# Reading a nanobody interface one swap at a time

The target was a DUF6383 domain-containing protein from Bacteroidota.

Target sequence, possibly a single domain: MLGGSVVTSEVKISPTTGLSTLAAEGIYVWGERGEISIEIPDSASERTAHIYNVSGMLARTLSLQGTEGQVAVPAGIYIVRIGTAIEKVVVR

Starting nanobody, numbered sequentially along the chain: QVQLVETGGGLVQPGGSLRLSCTASGFTFSYGPMNWVRQAPGKGLEWLSRISGSGNSAKYADSVKGRFTISRDNAKNTLYLQMNSLQPDDTAVYFCARPPRGADYSDYGSYSWGQGTQVTVSS

Folding the sequences together gives this model.
């Protein structure tokens, strides 16, 4: 069965990080006014980002066709997961 | 370990051009965006431009759009800023800057910075 689904956070979210791995090298996620920007290396096999609000609810999903993408979101704090990379971003 | 070193600043007359360079070491240069930011005397930091890790897309502040061109040479670990039509208001220290992987783009305290290079536009 799928323990640790949407309600139970399988990912520990920390403002100080600590969840980034070596597999996350080359994955950049940042907030701009009204949007989240994402960049991945050419070699990345996982190209779908899942964007969660601070309540842990999925707010957006973005599948990158190339190495870059943006997605519009309201101002707020988000957790972005792409592959094993997990990053906190602030959107203003 | 991350090191960014800006060069190419100097004194130039209004209407002139300069090309700044930023040499990077201590990280995989092609991974992630790079920025140029300047600080005029007595003023705060002003973001100027950002270029993607591949070099294929760039964004510019309205104050420099059309006059400045950001570029990078990933084989030489070097970021560039071509500055044309320089005016006295462009006088500043120019920095290259590298954001962390999960940055608020306005949180400059989290960036890696070079020491800056002085550009002075004066007749």
């Amino acid at each position: 069965m799928l323990g640790g689904s949407v309600v139970t956070s399988e990912v520990k979210i920390s403002p100080t990080t600590g969840l980034s791995t070596l597999a996350a090298e080359g994955i950049y996620v940042w907030g701009e006014r009204g949007e989240i920007s994402i960049e991945i290396p050419d070699s990345a096999s996982e190209r779908t980002a899942h964007i969660y609000n601070v309540s842990g609810m999925l707010a957006r999903t973005l599948s990158l066709q190339g190495t870059e993408g943006q997605v519009a979101v309201p101002a707020g704090i988000y957790i972005v997961r792409i592959g094993t990379a997990i990053e906190k971003v602030v959107v203003r | 370990q991350v090191q960014l070193v800006e060069t190419g600043g100097g004194l130039v007359q209004p209407g002139g051009s300069l090309r700044l360079s930023c040499t990077a070491s201590g990280f995989t240069f092609s991974y992630g965006p790079m920025n140029w930011v300047r600080q005029a005397p007595g003023k705060g930091l002003e973001w100027l431009s950002r270029i993607s890790g591949s070099g294929n897309s760039a964004k510019y502040a309205d104050s420099v759009k059309g006059r400045f061109t950001i570029s990078r040479d990933n084989a030489k670990n070097t970021l560039y800023l071509q500055m044309n039509s320089l005016q006295p208001d462009d006088t500043a220290v120019y920095f290259c800057a590298r954001p962390p992987r999960g940055a608020d783009y306005s949180d400059y305290g989290s960036y890696s910075w070079g020491q800056g290079t002085q550009v002075t536009v004066s007749s």

All structures and binding outcomes here were predicted by a model, and none was measured experimentally.

## The three binding loops

The first design combined Arg50 to Lys in CDR2 with Arg98 to Tyr and Gly102 to Ala in CDR3, and it came out behind the start in the prediction. Arg50 had formed a salt bridge with target Glu32, Arg98 had hydrogen-bonded to target Tyr28, and Gly102 had lain lightly against the target's strands around Val29 and Lys88. The variant could not be placed reliably, and no single swap could be blamed. The start remained the incumbent, the best design so far.

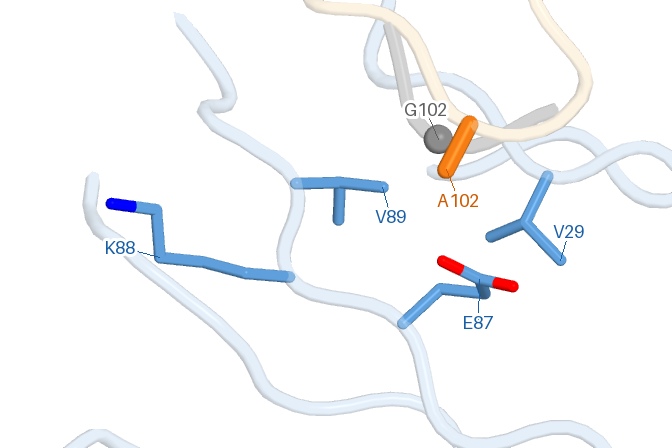
Gly102 to Ala beside target Val29, Glu87, Lys88 and Val89, with the old side chain gray, the new one orange and target residues blue. Only one of the repeated predictions is pictured each time, with dashes for its possible hydrogen bonds; the description keeps to bonds found in a majority of the models.

Swapping Tyr31 to Leu in CDR1 weakened the modelled interaction. The tyrosine had rested against target Glu25, Gly26 and Pro41, whereas the leucine design had no dependable pose. A broad ring may cover that patch better than a shorter, branched side chain.

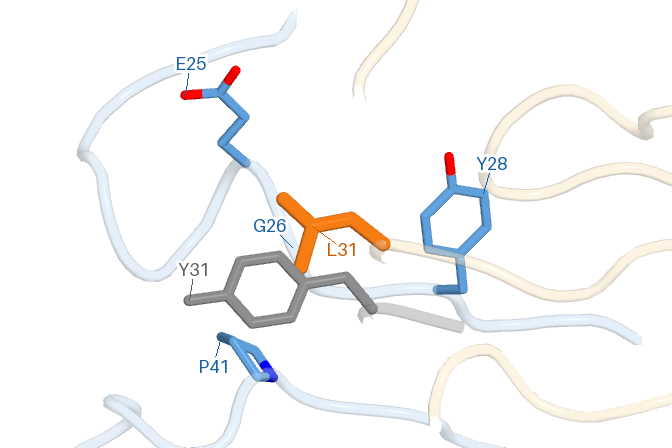
Tyr31 to Leu near target Glu25, Gly26, Tyr28 and Pro41.

In CDR3, Pro100 to Gly left the prediction about level and was not kept. Proline had only grazed target Tyr28, and glycine made no lasting contact, so the rigid ring seemed dispensable.

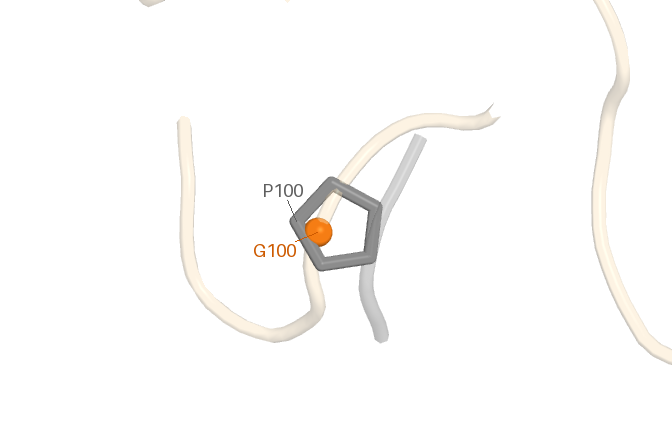
Pro100 to Gly, with no target residue near enough to draw.

The same exchange in CDR1, Pro33 to Gly, was computed to be strongly unfavorable. This proline had packed against target Tyr28 and Trp30, and without it the model found no convincing complex. Proline stacks well on aromatic rings, so glycine probably removed a useful surface while also loosening the loop.

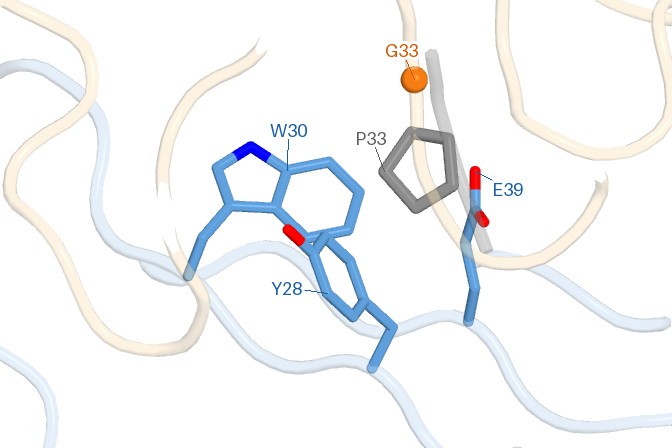
Pro33 to Gly beside target Tyr28, Trp30 and Glu39.

## Around CDR2 and the target's glutamates

Ser52 to Ala made little difference to the modelled interaction, and the incumbent stayed. The serine had both touched and hydrogen-bonded to target Glu68, while alanine kept only the packing. That bond apparently added little, perhaps because water could satisfy the glutamate equally well.

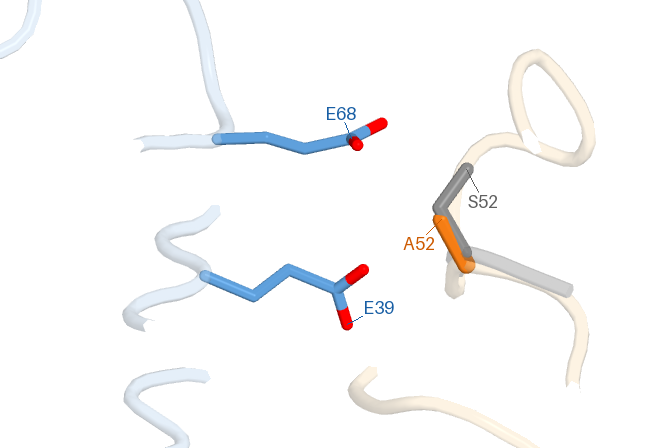
Ser52 to Ala next to target Glu39 and Glu68.

A design joining Ser52 to Leu, Ala58 to Thr and Pro100 to Gly finished roughly even in the prediction and was set aside. Leucine reached across target Trp30, Glu39 and Glu68, while Thr58 in CDR2 stayed off the target and Gly100 only brushed it. Binder Gly32 gained a backbone hydrogen bond to target Glu39, but binder Ser57 lost its bond to target Glu68. Gains and losses may have cancelled.

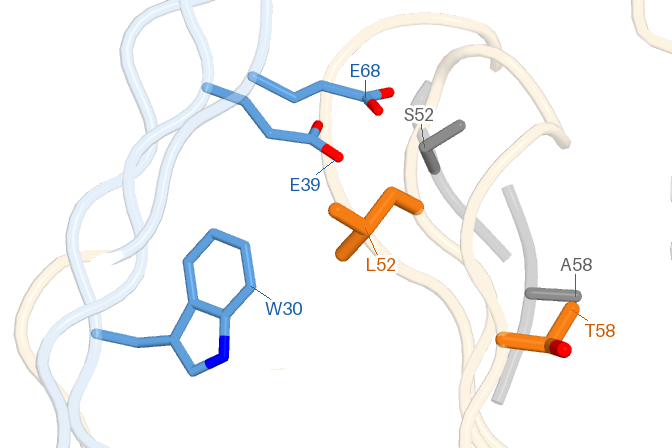
Ser52 to Leu and Ala58 to Thr, with target Trp30, Glu39 and Glu68.

With Gly32 to Ile in CDR1, Arg50 to Lys and Arg98 to Thr, the modelled interaction became much weaker. Gly32 had sat just within reach of target Tyr28 and Glu39, and the arginines had bonded to target Glu32 and Tyr28. No trustworthy pose emerged. Crowding by isoleucine was plausible, but so was the cost of replacing either arginine.

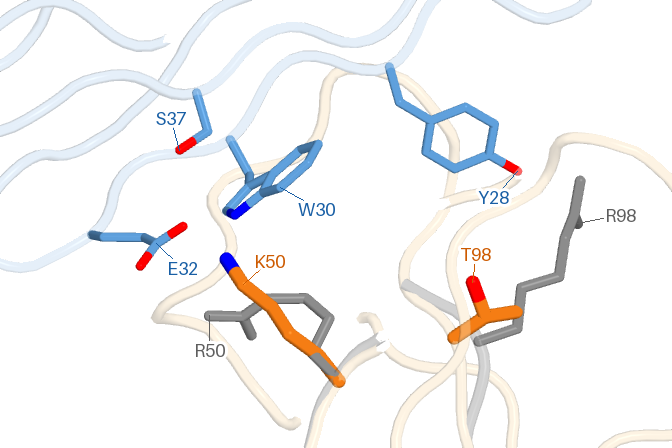
Arg50 to Lys and Arg98 to Thr, laid onto the earlier pose, with target Tyr28, Trp30, Glu32 and Ser37.

Gly53 to Ser fell behind the incumbent in the prediction. The glycine backbone had hydrogen-bonded to target Glu39, and the serine design could not be positioned with confidence. Glycine adopts backbone angles that other residues find costly, and this part of CDR2 may have needed that freedom.

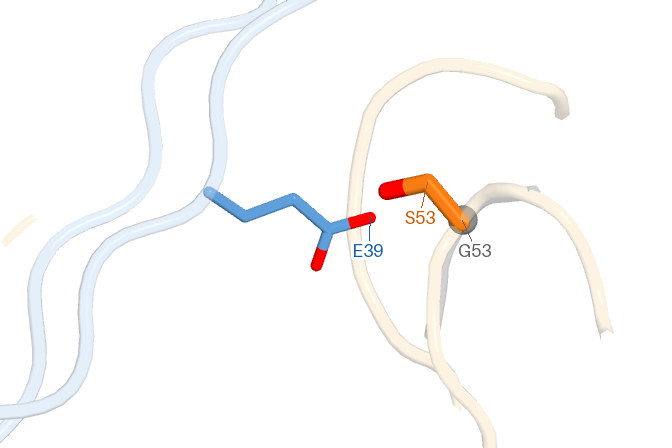
Gly53 to Ser, laid onto the earlier pose, beside target Glu39.

Together, Tyr31 to Asn, Arg50 to Ser and Ser57 to Val were computed to be highly unfavorable. The old residues had supplied packing around target Gly26, the salt bridge to target Glu32 and a hydrogen bond to target Glu68. The swaps removed a ring, a charge and a hydroxyl from those respective sites and left the pose uncertain, so their separate costs could not be read.

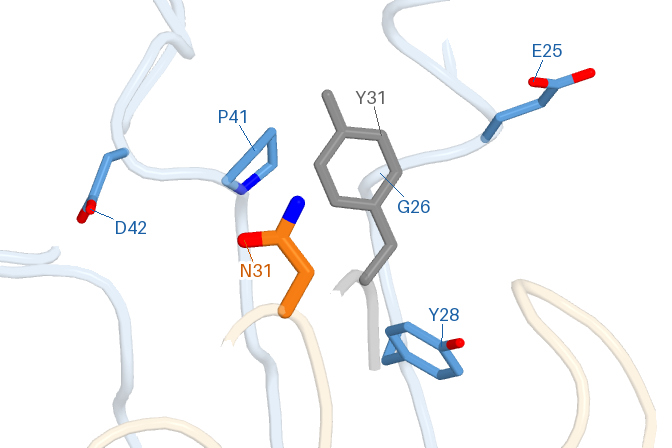
Tyr31 to Asn among target Glu25, Gly26, Tyr28, Pro41 and Asp42.

## CDR3 and the target's strands

Tyr111 to Phe strengthened the modelled interaction, and this design became the incumbent. Neither residue held a steady contact with the target, but the pose shifted. Binder Pro99 now packed against target Tyr28, and target Glu87 gained packing from binder Arg101 and a backbone hydrogen bond from binder Gly102. Binder Lys59 lost its salt bridge to target Glu35. The effect seemed indirect, and the contacts did not explain why removing a hydroxyl moved the binder.

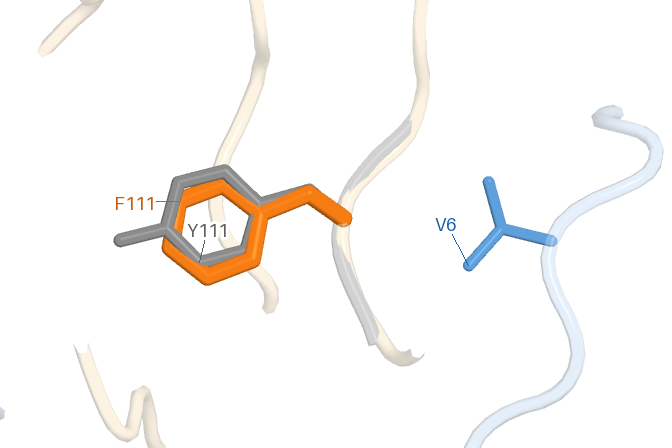
Tyr111 to Phe near target Val6, with the old binder laid onto the new pose.

On that background, Pro99 to Leu came out ahead in the prediction and was carried forward. Where proline had leaned on target Tyr28, leucine made a backbone hydrogen bond to it and packed against target Trp30. Proline lacks a backbone NH, so the swap may have helped by supplying a donor along with a longer nonpolar side chain.

The pose shifted again. Binder Gly102 paired backbone to backbone with target Val29 and Val90, as neighboring strands do, and binder Arg101 bonded to the backbone of target Ile27. In exchange, binder Tyr31 let go of target Glu25 and Pro41, and binder Arg50 left target Trp30.

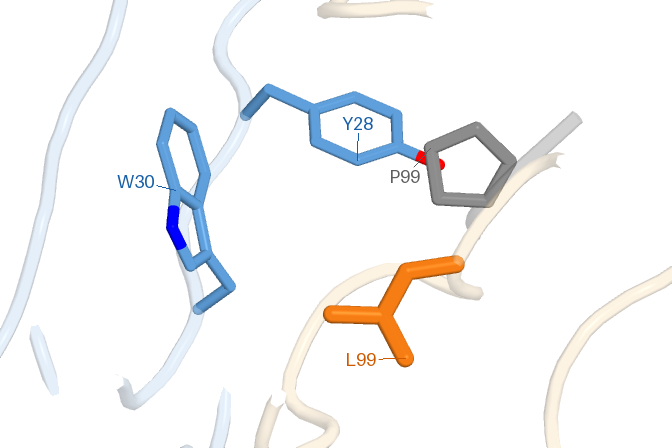
Pro99 to Leu beside target Tyr28 and Trp30.

Next door, Pro100 to Trp made the modelled interaction far weaker. Proline had still only skimmed target Tyr28, and tryptophan yielded no reliable pose. Since glycine had been tolerated earlier, excess bulk was a likelier cause than the loss of proline.

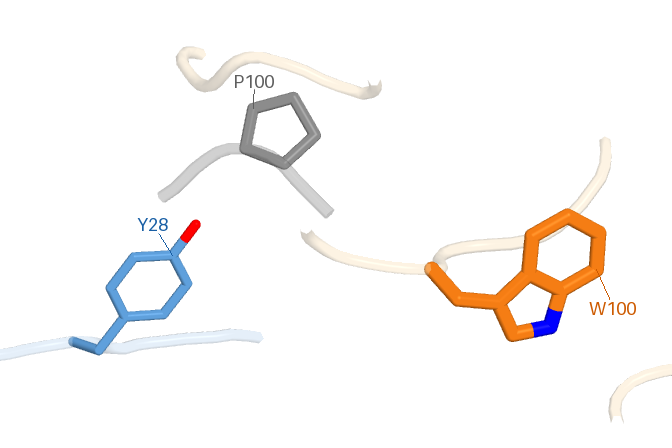
Pro100 to Trp, laid onto the earlier pose, near target Tyr28.

## The surface around target Tyr28 and Trp30

The next design combined Ser52 to Leu, Ala58 to Thr and the reversal Phe111 to Tyr. It was computed to be favorable and took over as incumbent. Ser52 had by now only slight contact with target Glu39 and Glu68, whereas leucine packed against both and against target Trp30. Binder positions 58 and 111 made no steady contact before or after.

Elsewhere, binder Tyr31 regained target Glu25, framework Trp47 met target Arg33, and binder Ser54 added a backbone hydrogen bond to target Glu39. Binder Asp104 lost its bond to the backbone of target Glu32, and binder Tyr105 came off target Trp30. Leucine's wider reach offered the most visible explanation, but it was never tested alone. The same CDR2 pair had brought no predicted gain alongside Pro99 and Gly100, which suggested that context mattered.

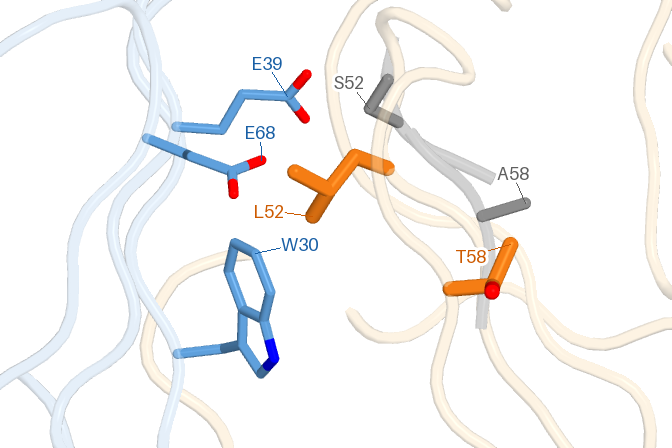
Ser52 to Leu and Ala58 to Thr, shown with target Trp30, Glu39 and Glu68.

Pro100 to Asp left the modelled interaction essentially unchanged and was not adopted. Aspartate grazed target Tyr28 as proline had, and binder Arg98 picked up packing on that ring. The position seemed to accept modest side chains, even a charged one.

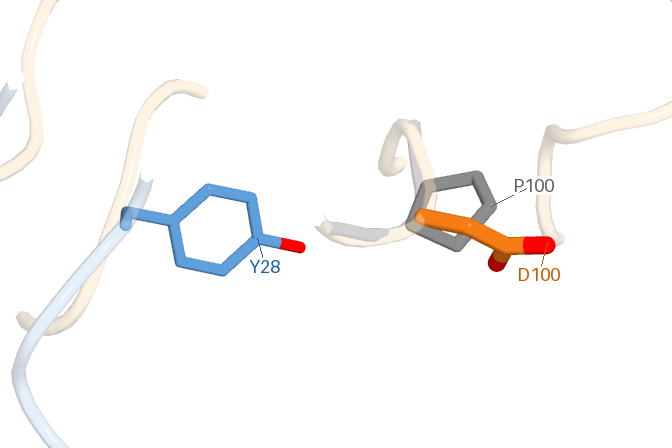
Pro100 to Asp next to target Tyr28.

Gly32 to Met came out far behind in the prediction. Methionine packed against target Tyr28, which glycine had hardly reached, and binder Ser57 regained its bond to target Glu68, while binder Arg101 lost a hydrogen bond to the backbone of target Glu25. These changes did not readily explain so large a drop. Taken with the earlier isoleucine design, the result suggested little room for bulk here.

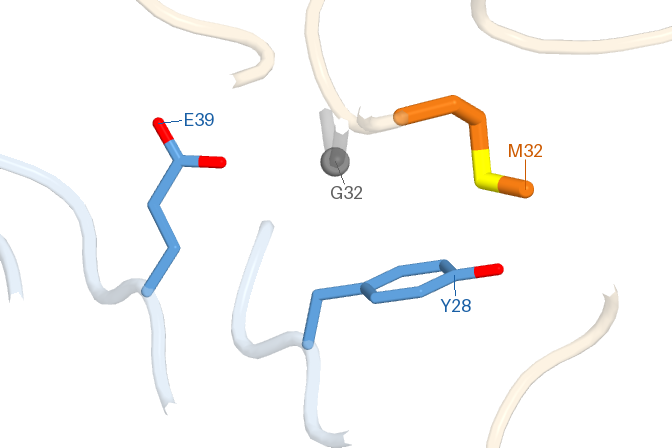
Gly32 to Met beside target Tyr28 and Glu39.

## From target Trp30 to Arg33, and Arg92

In CDR3, Ser106 to Gly weakened the modelled interaction sharply. In the incumbent, serine only brushed target Arg92, and glycine made no steady contact. Farther away, target Arg33 lost its packing with binder Trp47 and its hydrogen bond to the backbone of binder Tyr60, another framework residue. Serine may have helped hold CDR3 in a shape that let the framework reach the target.

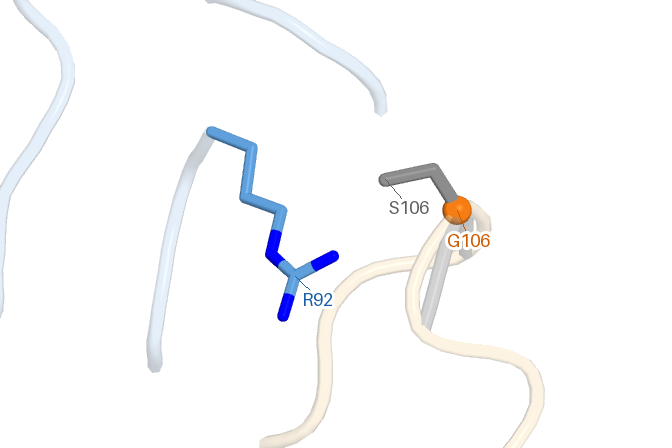
Ser106 to Gly near target Arg92.

Leu99 to Met was computed to be very unfavorable. Methionine kept the backbone bond to target Tyr28 and the packing on target Trp30. However, binder Asp104 moved from target Gly31 to target Val90, and the framework again lost hold of target Arg33. The local contacts did not explain the result, though branched leucine may have seated the loop more precisely than flexible methionine.

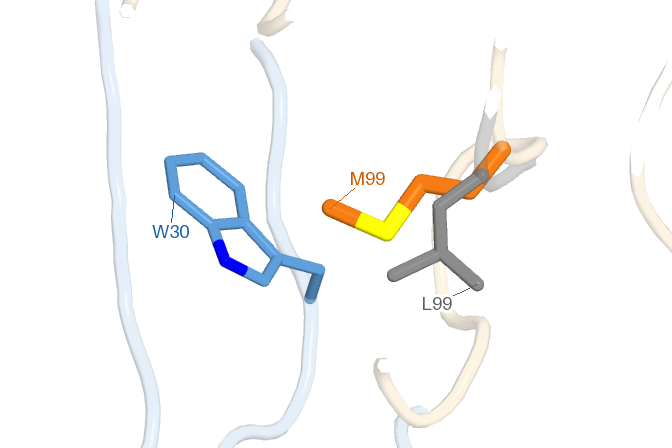
Leu99 to Met against target Trp30.

Arg50 to Gly put the design behind the incumbent in the prediction. Arginine had packed against target Glu32 and formed a salt bridge with it, and glycine did neither. The framework contacts with target Arg33 also vanished, as did the salt bridge from binder Lys59 to target Glu35, present again in the incumbent. Made alone, this swap supported the value of a long, positive side chain facing that acidic patch.

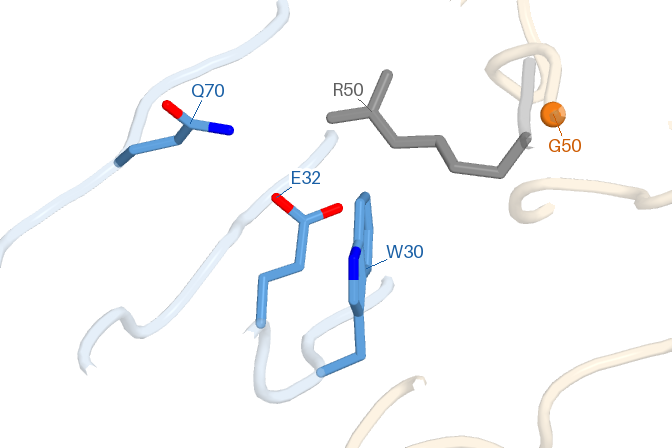
Arg50 to Gly with target Trp30, Glu32 and Gln70.

## The whole interface

The best design carried Ser52 to Leu, Ala58 to Thr and Pro99 to Leu, with position 111 back at tyrosine. It came out far ahead of the start in the prediction, and its interface was modelled with confidence.

Final nanobody: QVQLVETGGGLVQPGGSLRLSCTASGFTFSYGPMNWVRQAPGKGLEWLSRILGSGNSTKYADSVKGRFTISRDNAKNTLYLQMNSLQPDDTAVYFCARLPRGADYSDYGSYSWGQGTQVTVSS

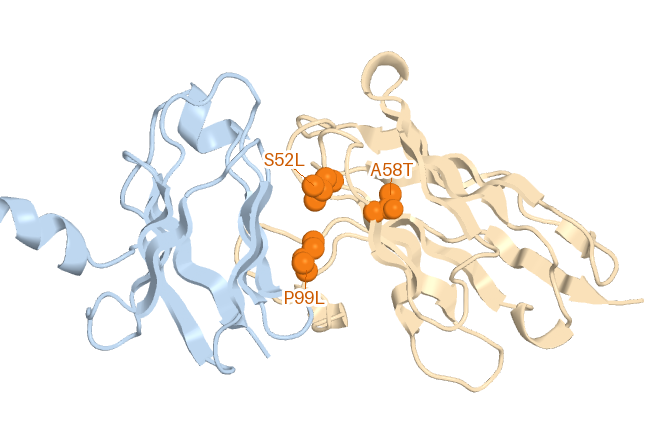
The final complex, with the target pale blue, the binder pale orange and side chains that differ from the start as orange spheres.

The predictions favored a CDR3 that laid its backbone along the target's strands, with Gly102 pairing with target Val29 and Val90, and Ala103 and Tyr105 with target Gly31. They also favored nonpolar cover for target Trp30 from binder Pro33, Leu99 and, less certainly, Leu52, with Pro33 also covering target Tyr28. At binder position 99, leucine was preferred to both proline and methionine.

Around that core, the favored design placed aromatic Tyr31 against target Glu25 and Gly26, and kept Gly53 beside target Glu39. Its charges complemented the target's, with binder Arg50 and Lys59 facing the patch of target Glu32 and Glu35, and binder Asp107 facing target Arg92. Framework Trp47 and Tyr60 held target Arg33.

On the binder, the predictions argued against bulk at position 32, tryptophan at 100, leucine at 31, serine at 53, and glycine in place of Pro33, Arg50 or Ser106. They favored keeping the loop residues that appeared to set the binder's shape, even where those residues scarcely touched the target.